# Side-chain replacements in a nanobody against shikimate dehydrogenase

A loop aspartate, followed directly by a helical proline and leucine, marks this site on Companilactobacillus shikimate dehydrogenase (NADP(+)). The binder is a 117-residue nanobody, numbered sequentially along its chain. All structures and outcomes here are computed, and none has been measured experimentally.

Target: MSQALYGLIGYPAMHSKSPQMHNAALSRLHIDAKYQAFEFPPTKLDEEVQKLKLMNIQGFNVTMPYKQAIISYLDEVDPLADKLQSVNTVKKVGQKWVGTSTDGPGFWHTIKNYPQKALILGTGGAARSIISSAPADVELKVYNRHSKRFDHHYQQLKELFGIELQPLSEIKNDLSEADLIVNATNAGMSDNESILSVEDLSQAKANAHVVDIIYRDTPTALINNALQAGLTAENGLNMLVGQGILSFNFWFGQPAPEDLMQKMVHQ

Starting nanobody: QLQLVESGGGLVQAGGSMRLSCAASGSFSSPFMGWHRQAPGKQRELVAAIGGMVTDYDDSVKGRFTISRDNTKNTVYLQMNSLKVEDTAVYYCARGFGSLRSGYDYWGQGTQVTVSS

Co-folded model of the target and the binder:
């Protein structure tokens, strides 16, 4: 029996929701394959990549801390992933490994209402993925705290995307016109602080939508503040599913069962 | 149901210009769109692709062709300048799945471009 092997590499990886959504999708579509997590520390990356090759893995996702490091093992890298220096999805094509990034496209895949103006908080890998994949007609404004490294982040963002990073203190100038507000930082992951207050969010358009890319068992403070301000809001589980859907489509050349994958992640 | 309909093809003199359009209808959520072409006796090849802020071009068309997208009209364009006889092909619009270079699953019917010397 030669069931095809797919998976996820990361550290940590064993508590990922990706196996449950992908395995359900594979079963629904009667694809004779399995998806499993491979968790190993960075010191074993070379050894574990060789094992995946010997196991004839047909495709895999990549999460922290390997999204950049995996690139040196790939034969081809999609231009989007190359620009980001970040790969979250690998496919075996013939004898070659081809890498791409579905994080940014996955985010936009889940956005229900097409925004004219989006405010992005943060400059890290998640923010860059979202920025790079934004539809051309969306006006993006990007904010970060004015820290010691602000000028460094400013230069990087301008160089990568031609976007001028703004200090977070200036976000109030744009809230009243924003259709979408995205927290792409880690603010709120381990504490109950919110990057935007209820007062800030009360200045937003009545139909604005708030996305926090963080997800946890309880809503983040940002999500709670947005709801209290009368806005719609969602956490990062939809982005997780969106990237999974697009990785599935990339591997199998057919549409993923999106409703099933959503269901599996949310329960 | 997704449909992709190409238009704008035809006959053009070498050195000339032409603009192809691809109108999408139905459910359409992928940011990745590409133009492919198939010359007589050759395999279909990617010509240009767009996904968000990133574009990619085959080396043979760089500097001559420009892909662009108007999401409000749900339309993708290919502006072709300085056309050469070897650009003669059927041009296909396609939707992709998270890669600029591969994974295209929905295809239009194609539009013929013929470049005369």
């Amino acid at each position: 029996m030669s069931q095809a092997l797919y998976g996820l590499i990361g550290y940590p990886a064993m508590h990922s929701k990706s196996p449950q959504m992908h395995n359900a999708a594979l079963s629904r579509l009667h694809i004779d394959a399995k998806y499993q997590a491979f968790e190993f520390p960075p010191t074993k990356l070379d050894e574990e990549v060789q094992k995946l090759k010997l196991m004839n893995i047909q495709g895999f996702n990549v999460t922290m801390p390997y999204k950049q490091a995996i690139i040196s093992y790939l034969d081809e890298v999609d231009p989007l992933a190359d620009k980001l220096q970040s790969v979250n999805t690998v496919k075996k094509v013939g004898q070659k490994w081809v890498g791409t990034s579905t994080d940014g496209p996955g985010f936009w895949h889940t956005i229900k209402n097409y925004p004219q103006k989006a405010l992005i908080l943060g400059t890290g890998g998640a923010a860059r993925s979202i920025i790079s994949s934004a539809p051309a007609d969306v006006e993006l404004k990007v904010y970060n705290r004015h820290s010691k490294r602000f000028d460094h982040h400013y230069q990087q963002l301008k160089e990568l995307f031609g976007i001028e990073l703004q200090p977070l203190s200036e976000i109030k100038n744009d809230l009243s016109e924003a259709d979408l507000i995205v927290n792409a930082t880690n603010a709120g992951m381990s504490d109950n602080e919110s990057i935007l207050s209820v007062e800030d969010l009360s200045q937003a358009k009545a139909n604005a939508h708030v996305v926090d890319i963080i997800y946890r068992d309880t809503p983040t403070a940002l999500i709670n503040n947005a709801l209290q301000a009368g806005l719609t809001a969602e956490n990062g589980l939809n982005m997780l599913v969106g990237q999974g859907i697009l990785s599935f489509n990339f591997w199998f050349g057919q549409p993923a069962p999106e409703d099933l994958m959503q269901k599996m992640v949310h329960q | 149901q997704l449909q992709l309909v190409e238009s704008g093809g035809g006959l053009v003199q070498a050195g000339g210009s032409m603009r192809l359009s691809c109108a999408a209808s139905g459910s359409f959520s992928s940011p990745f769109m590409g133009w492919h072409r198939q010359a007589p006796g050759k395999q279909r090849e990617l010509v240009a692709a767009i996904g968000g802020m990133v574009t990619d071009y085959d080396d043979s068309v760089k500097g001559r062709f420009t892909i662009s997208r108007d999401n409000t009209k749900n339309t993708v364009y290919l502006q072709m300048n300085s056309l050469k006889v070897e650009d003669t092909a059927v041009y296909y619009c396609a939707r992709g799945f998270g890669s600029l270079r591969s994974g295209y699953d929905y295809w239009g019917q194609g539009t013929q471009v013929t470049v005369s010397s």

Each design is compared with its parent, the best design up to that point.

Design 1. Predicted binding after Ser99Gly remains comparable. In CDR3, Ser99 hydrogen-bonds to target Asp78 and rests against target Phe250, whereas glycine only grazes the surface. The serine's contacts therefore seem dispensable, but the parent is kept.

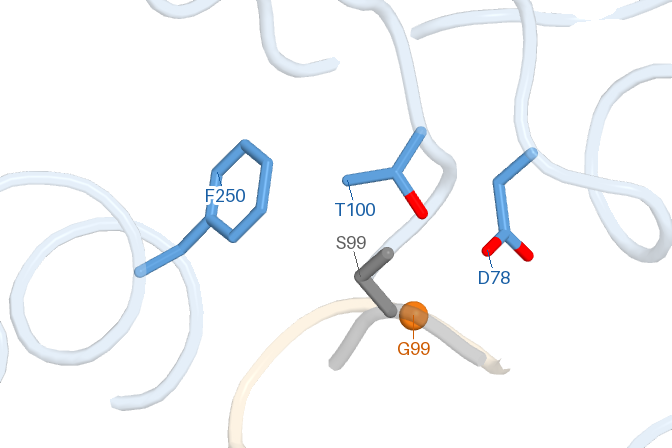
Ser99Gly near target Asp78, Thr100 and Phe250, with the old side chain gray, the new one orange and target residues blue. Each close-up shows one of several predicted models, with close polar atoms joined by dashes; the text counts only contacts that most of the models share.

Design 2. Predicted affinity for the Phe32Glu + Gly52Ala + Ser102Arg variant goes down sharply. In the parent, CDR1 Phe32 covers target Leu80 and Pro105, while the other two positions hardly reach the target. A carboxylate plausibly suits that nonpolar patch poorly, but the variant cannot be placed reliably and the three effects cannot be separated.

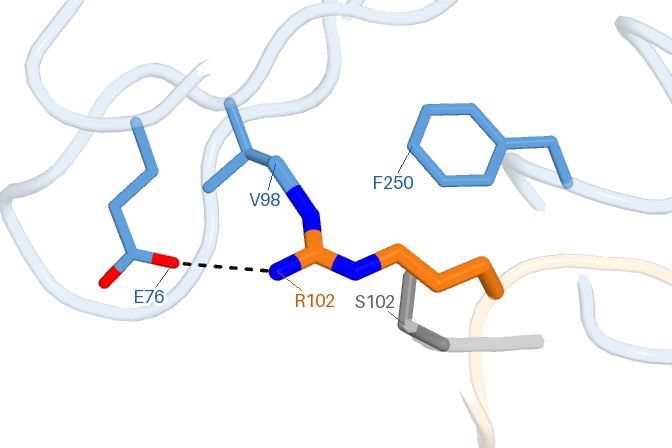
Ser102Arg with target Glu76, Val98 and Phe250.

Design 3. Taken on its own, Val54Leu appears to strongly disfavor predicted binding. CDR2 Val54 sits against target Pro79, Leu80 and Lys83, and no dependable complex emerges with leucine. Both side chains are hydrophobic, which suggests a problem of size or branching.

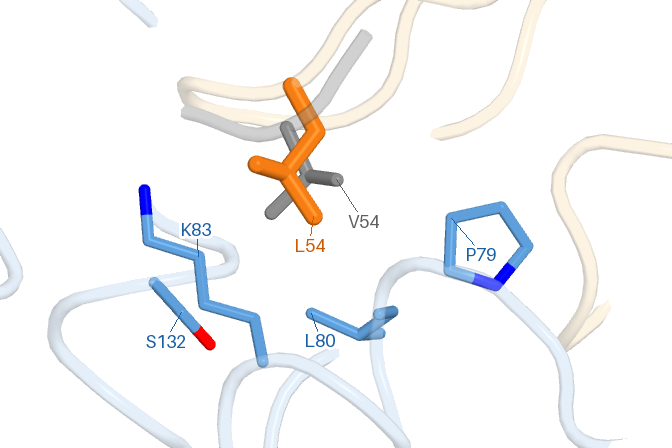
Val54Leu with target Pro79, Leu80, Lys83 and Ser132.

Design 4. The expected effect of Phe97Gln + Ser99Lys + Arg101Phe on affinity is highly detrimental. The parent's Phe97 meets target Asn249, and its Ser99 side chain and Arg101 backbone hydrogen-bond to target Asp78. Changing all three may unsettle CDR3, though the variant's position is too uncertain to tell.

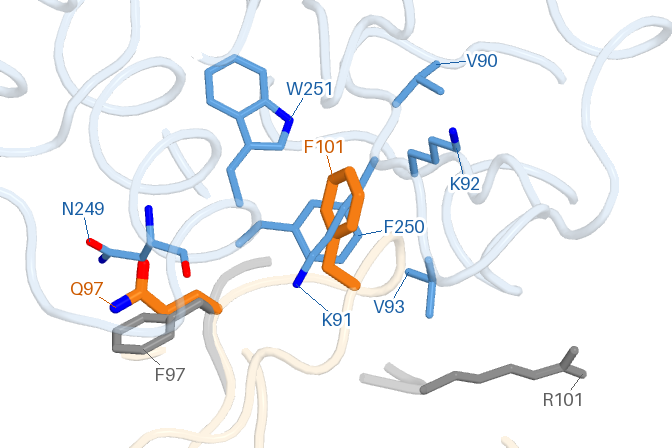
Phe97Gln + Arg101Phe laid onto the parent's pose, with target residues including Lys91, Asn249 and Phe250.

Design 5. Modelled binding after Gly98Ile improves greatly. Glycine only brushes target Thr100 and Ser101, while isoleucine lies against target Asn249 and Phe250, probably burying nonpolar surface that glycine cannot reach. Binder Phe97 gives up its contact with target Asn249, and framework Asn71 gains a hydrogen bond to the backbone of target Ala136. This design becomes the parent.

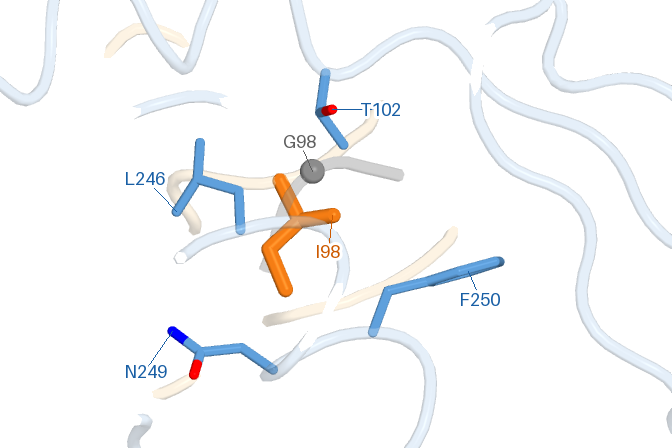
Gly98Ile with target Thr102, Leu246, Asn249 and Phe250.

Design 6. Predicted affinity for Ser29His + Phe32Arg + Gly52Gln falls steeply. The parent's Ser29 hydrogen-bonds to target Asp137, and its Phe32 covers target Leu80 and Pro105. The variant has no reliable placement. A charge at position 32 is again suspect, but again it arrives with other replacements.

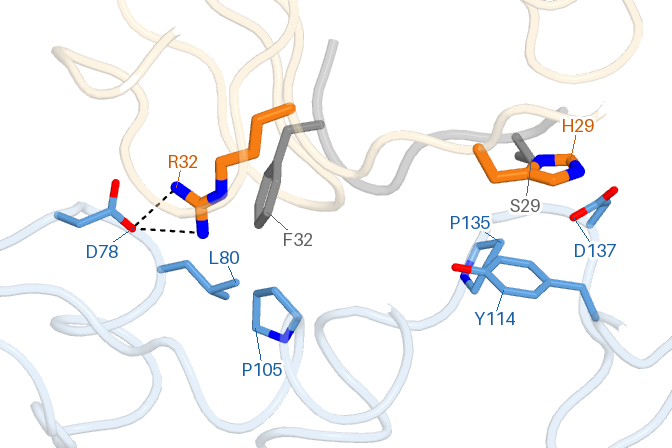
Ser29His + Phe32Arg with target Leu80, Pro105, Tyr114 and Asp137.

Design 7. Taken together, Met33Thr + Gly52Arg + Ser99Gly appear to favor predicted binding. Where CDR2 Gly52 made only glancing contact, arginine lies along target Ala134 and Leu140 and hydrogen-bonds to the backbone of target Pro135 and Val138. Its long stem and hydrogen-donating tip suit a loop offering carbonyl oxygens. Position 33 makes no lasting contact either way, and Gly99 loses most contact with target Asp78. Arg52 is a plausible contributor, although it is not isolated here. All three replacements carry forward.

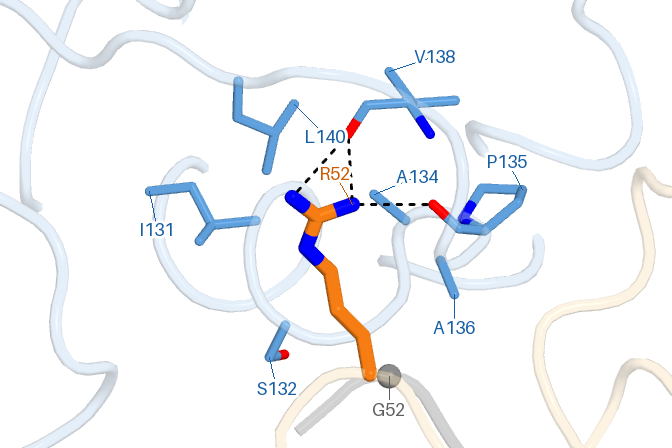
Gly52Arg with target Ala134, Pro135, Val138 and Leu140.

Design 8. The computed effect of Leu100Phe on affinity is severely detrimental. The ring leans on target Asp78 and Pro79, but the backbone hydrogen bonds from binder positions 100 and 101 to that aspartate both disappear. Accommodating the ring seems to pull CDR3 out of alignment, so leucine stays.

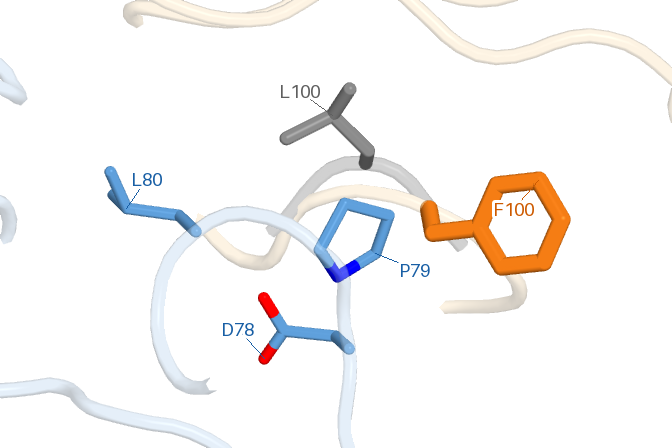
Leu100Phe with target Asp78, Pro79 and Leu80.

Design 9. Predicted binding after Thr33Met improves. Neither residue touches the target consistently, so direct contacts do not explain the result. Nearby, binder Pro31 gains contact with target Ala134 and Pro135, and binder Phe32 with target Ser133, while a few contacts elsewhere are lost. The restored methionine may support CDR1 from within, and this design becomes the parent.

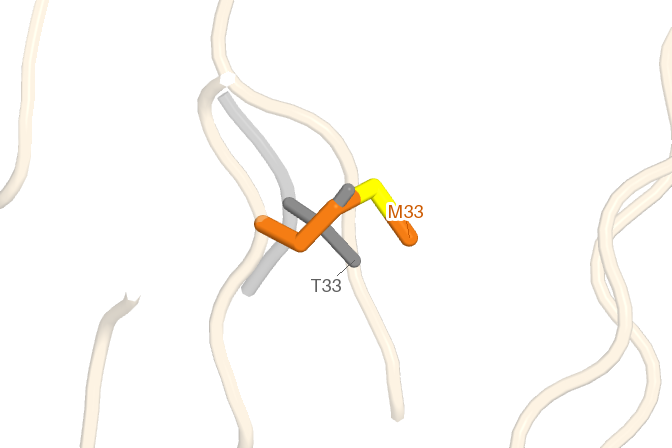
Thr33Met, with no target residue close enough to be drawn.

Design 10. Predicted affinity for Ser27Arg + Met53Leu + Asp56Leu drops sharply. Binder Met53 nestles among target Ile131, Phe161 and Ile163. Leucine keeps the phenylalanine contact but trades both isoleucines for target Leu80, Lys83 and Ser132. Binder Arg27 adds a salt bridge to target Asp137, and binder Leu56 retains contact with target Pro79. A poorer fit in the hydrophobic pocket may outweigh the new polar contacts, though no single replacement can be blamed.

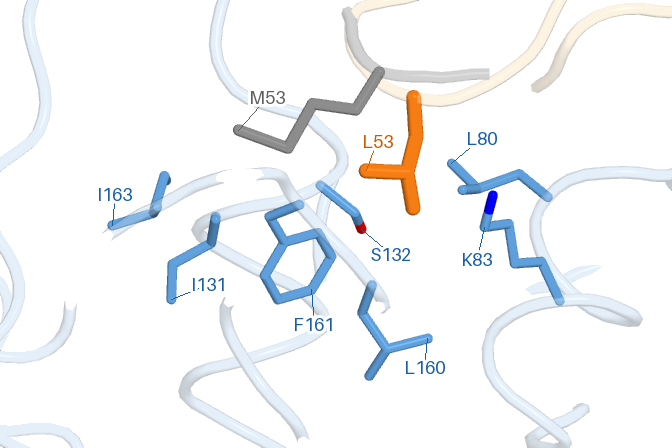
Met53Leu with target Leu80, Lys83, Ile131, Phe161 and Ile163.

Design 11. As a group, Arg52Phe + Ile98Val + Arg101Trp appear to strongly disfavor modelled binding. Binder Phe52 touches target Ile131 and Ser132 but cannot reproduce arginine's hydrogen bonds. The shorter binder Val98 meets target Thr102 in place of Leu246 and Phe250, while binder Trp101 preserves the backbone bond to target Asp78. The first two changes look the likelier causes.

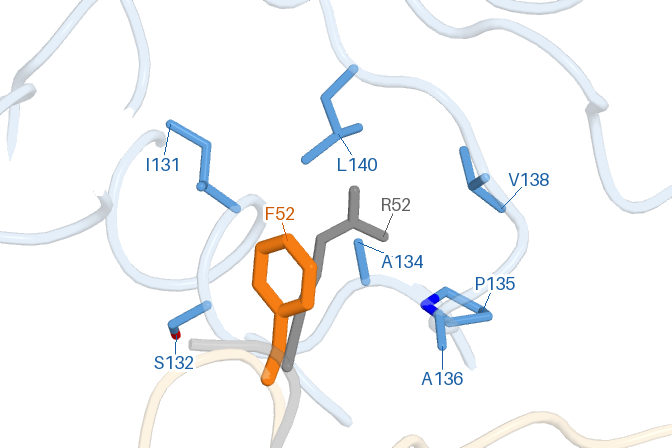
Arg52Phe with target Ile131, Ser132, Pro135 and Val138.

Design 12. The expected effect of Phe32Met + Ile98Met + Ser102Asp on affinity is strongly detrimental. Binder Met32 loses the ring's contacts with target Leu80, Pro105 and Ser133, and binder Met98 keeps target Phe250 but loses Leu246. Binder Asp102 touches target Phe250, as serine did. Flexible methionines may fill these spaces less well, although the added charge could also contribute.

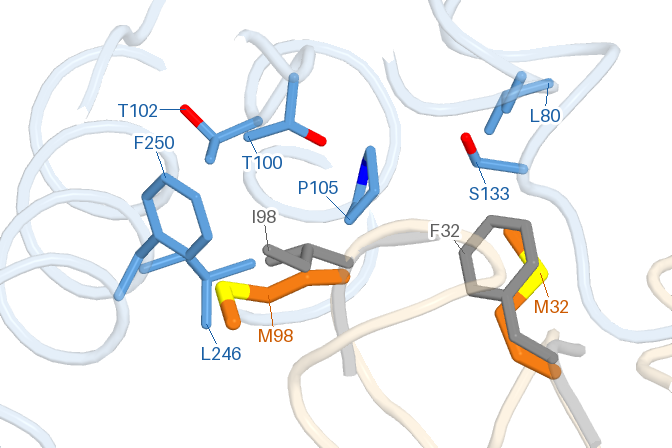
Ile98Met + Phe32Met with target Leu80, Pro105, Leu246 and Phe250.

Design 13. Computed binding after Arg52Met deteriorates greatly, leaving no trustworthy arrangement of the complex. Methionine resembles arginine's stem, but its side chain cannot donate hydrogen bonds to the backbone of target Pro135 and Val138. This single replacement shows that the parent depends on Arg52, probably through its polar tip.

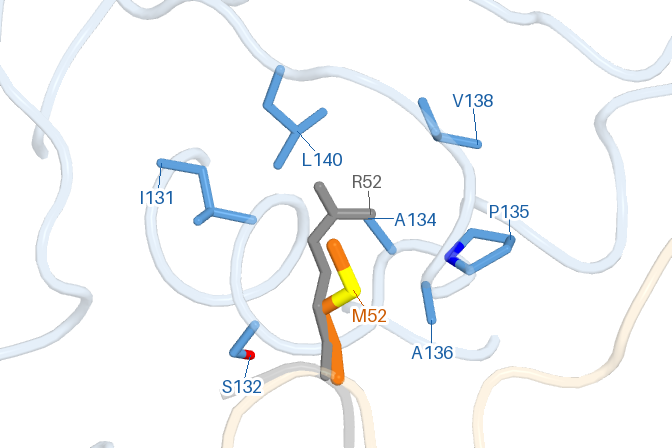
Arg52Met with target Ala134, Pro135, Val138 and Leu140.

Design 14. Predicted affinity for the Leu100His variant goes down. Leucine rests on target Pro79 while its backbone bonds to target Asp78. Histidine gives up both and meets target Val98 and Phe250 instead. As with phenylalanine, a ring here seems to disturb the backbone's hold on the aspartate.

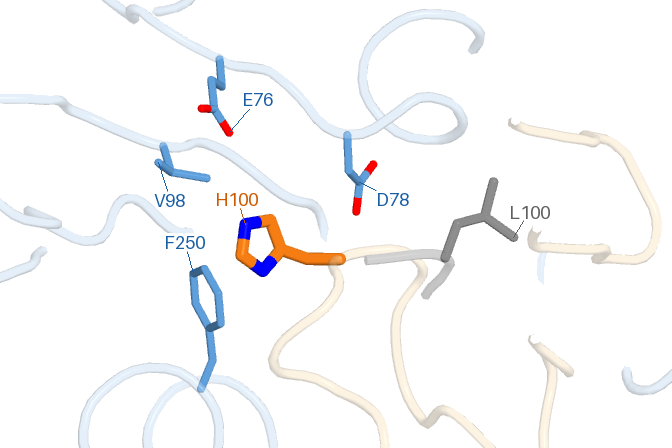
Leu100His, with the parent laid onto the new pose, beside target Glu76, Asp78, Val98 and Phe250.

The best overall is design 9, which differs from the start by Gly52Arg + Gly98Ile + Ser99Gly. It is predicted to bind far better than the start, and its interface is modelled with confidence.

Final nanobody: QLQLVESGGGLVQAGGSMRLSCAASGSFSSPFMGWHRQAPGKQRELVAAIGRMVTDYDDSVKGRFTISRDNTKNTVYLQMNSLKVEDTAVYYCARGFIGLRSGYDYWGQGTQVTVSS

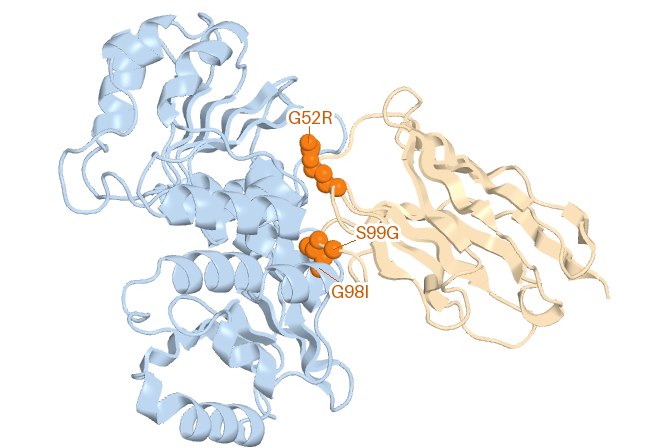
The final complex, with the target pale blue, the binder pale orange and side chains that differ from the start as orange spheres.

The predictions favor a binder that combines two polar anchors with closely fitted hydrophobic side chains. One anchor is Arg52, which hydrogen-bonds to the target backbone at Pro135 and Val138. The other is the binder backbone at positions 100 and 101, which holds target Asp78, with leucine the best residue tried at 100. For hydrophobic fit, the models favor Ile98 against target Leu246 and Phe250 and a compact Val54 against target Leu80 and Lys83. Combined replacements also suggest keeping aromatic Phe32 over target Leu80 and Pro105, and unbranched Met53 among target Ile131, Phe161 and Ile163. Binder position 33 prefers methionine to threonine, and position 99 accepts serine or glycine.

On the binder, the predictions argue against nonpolar substitutes for Arg52, rings at 100, a larger side chain at 54 and, less certainly, charge at 32.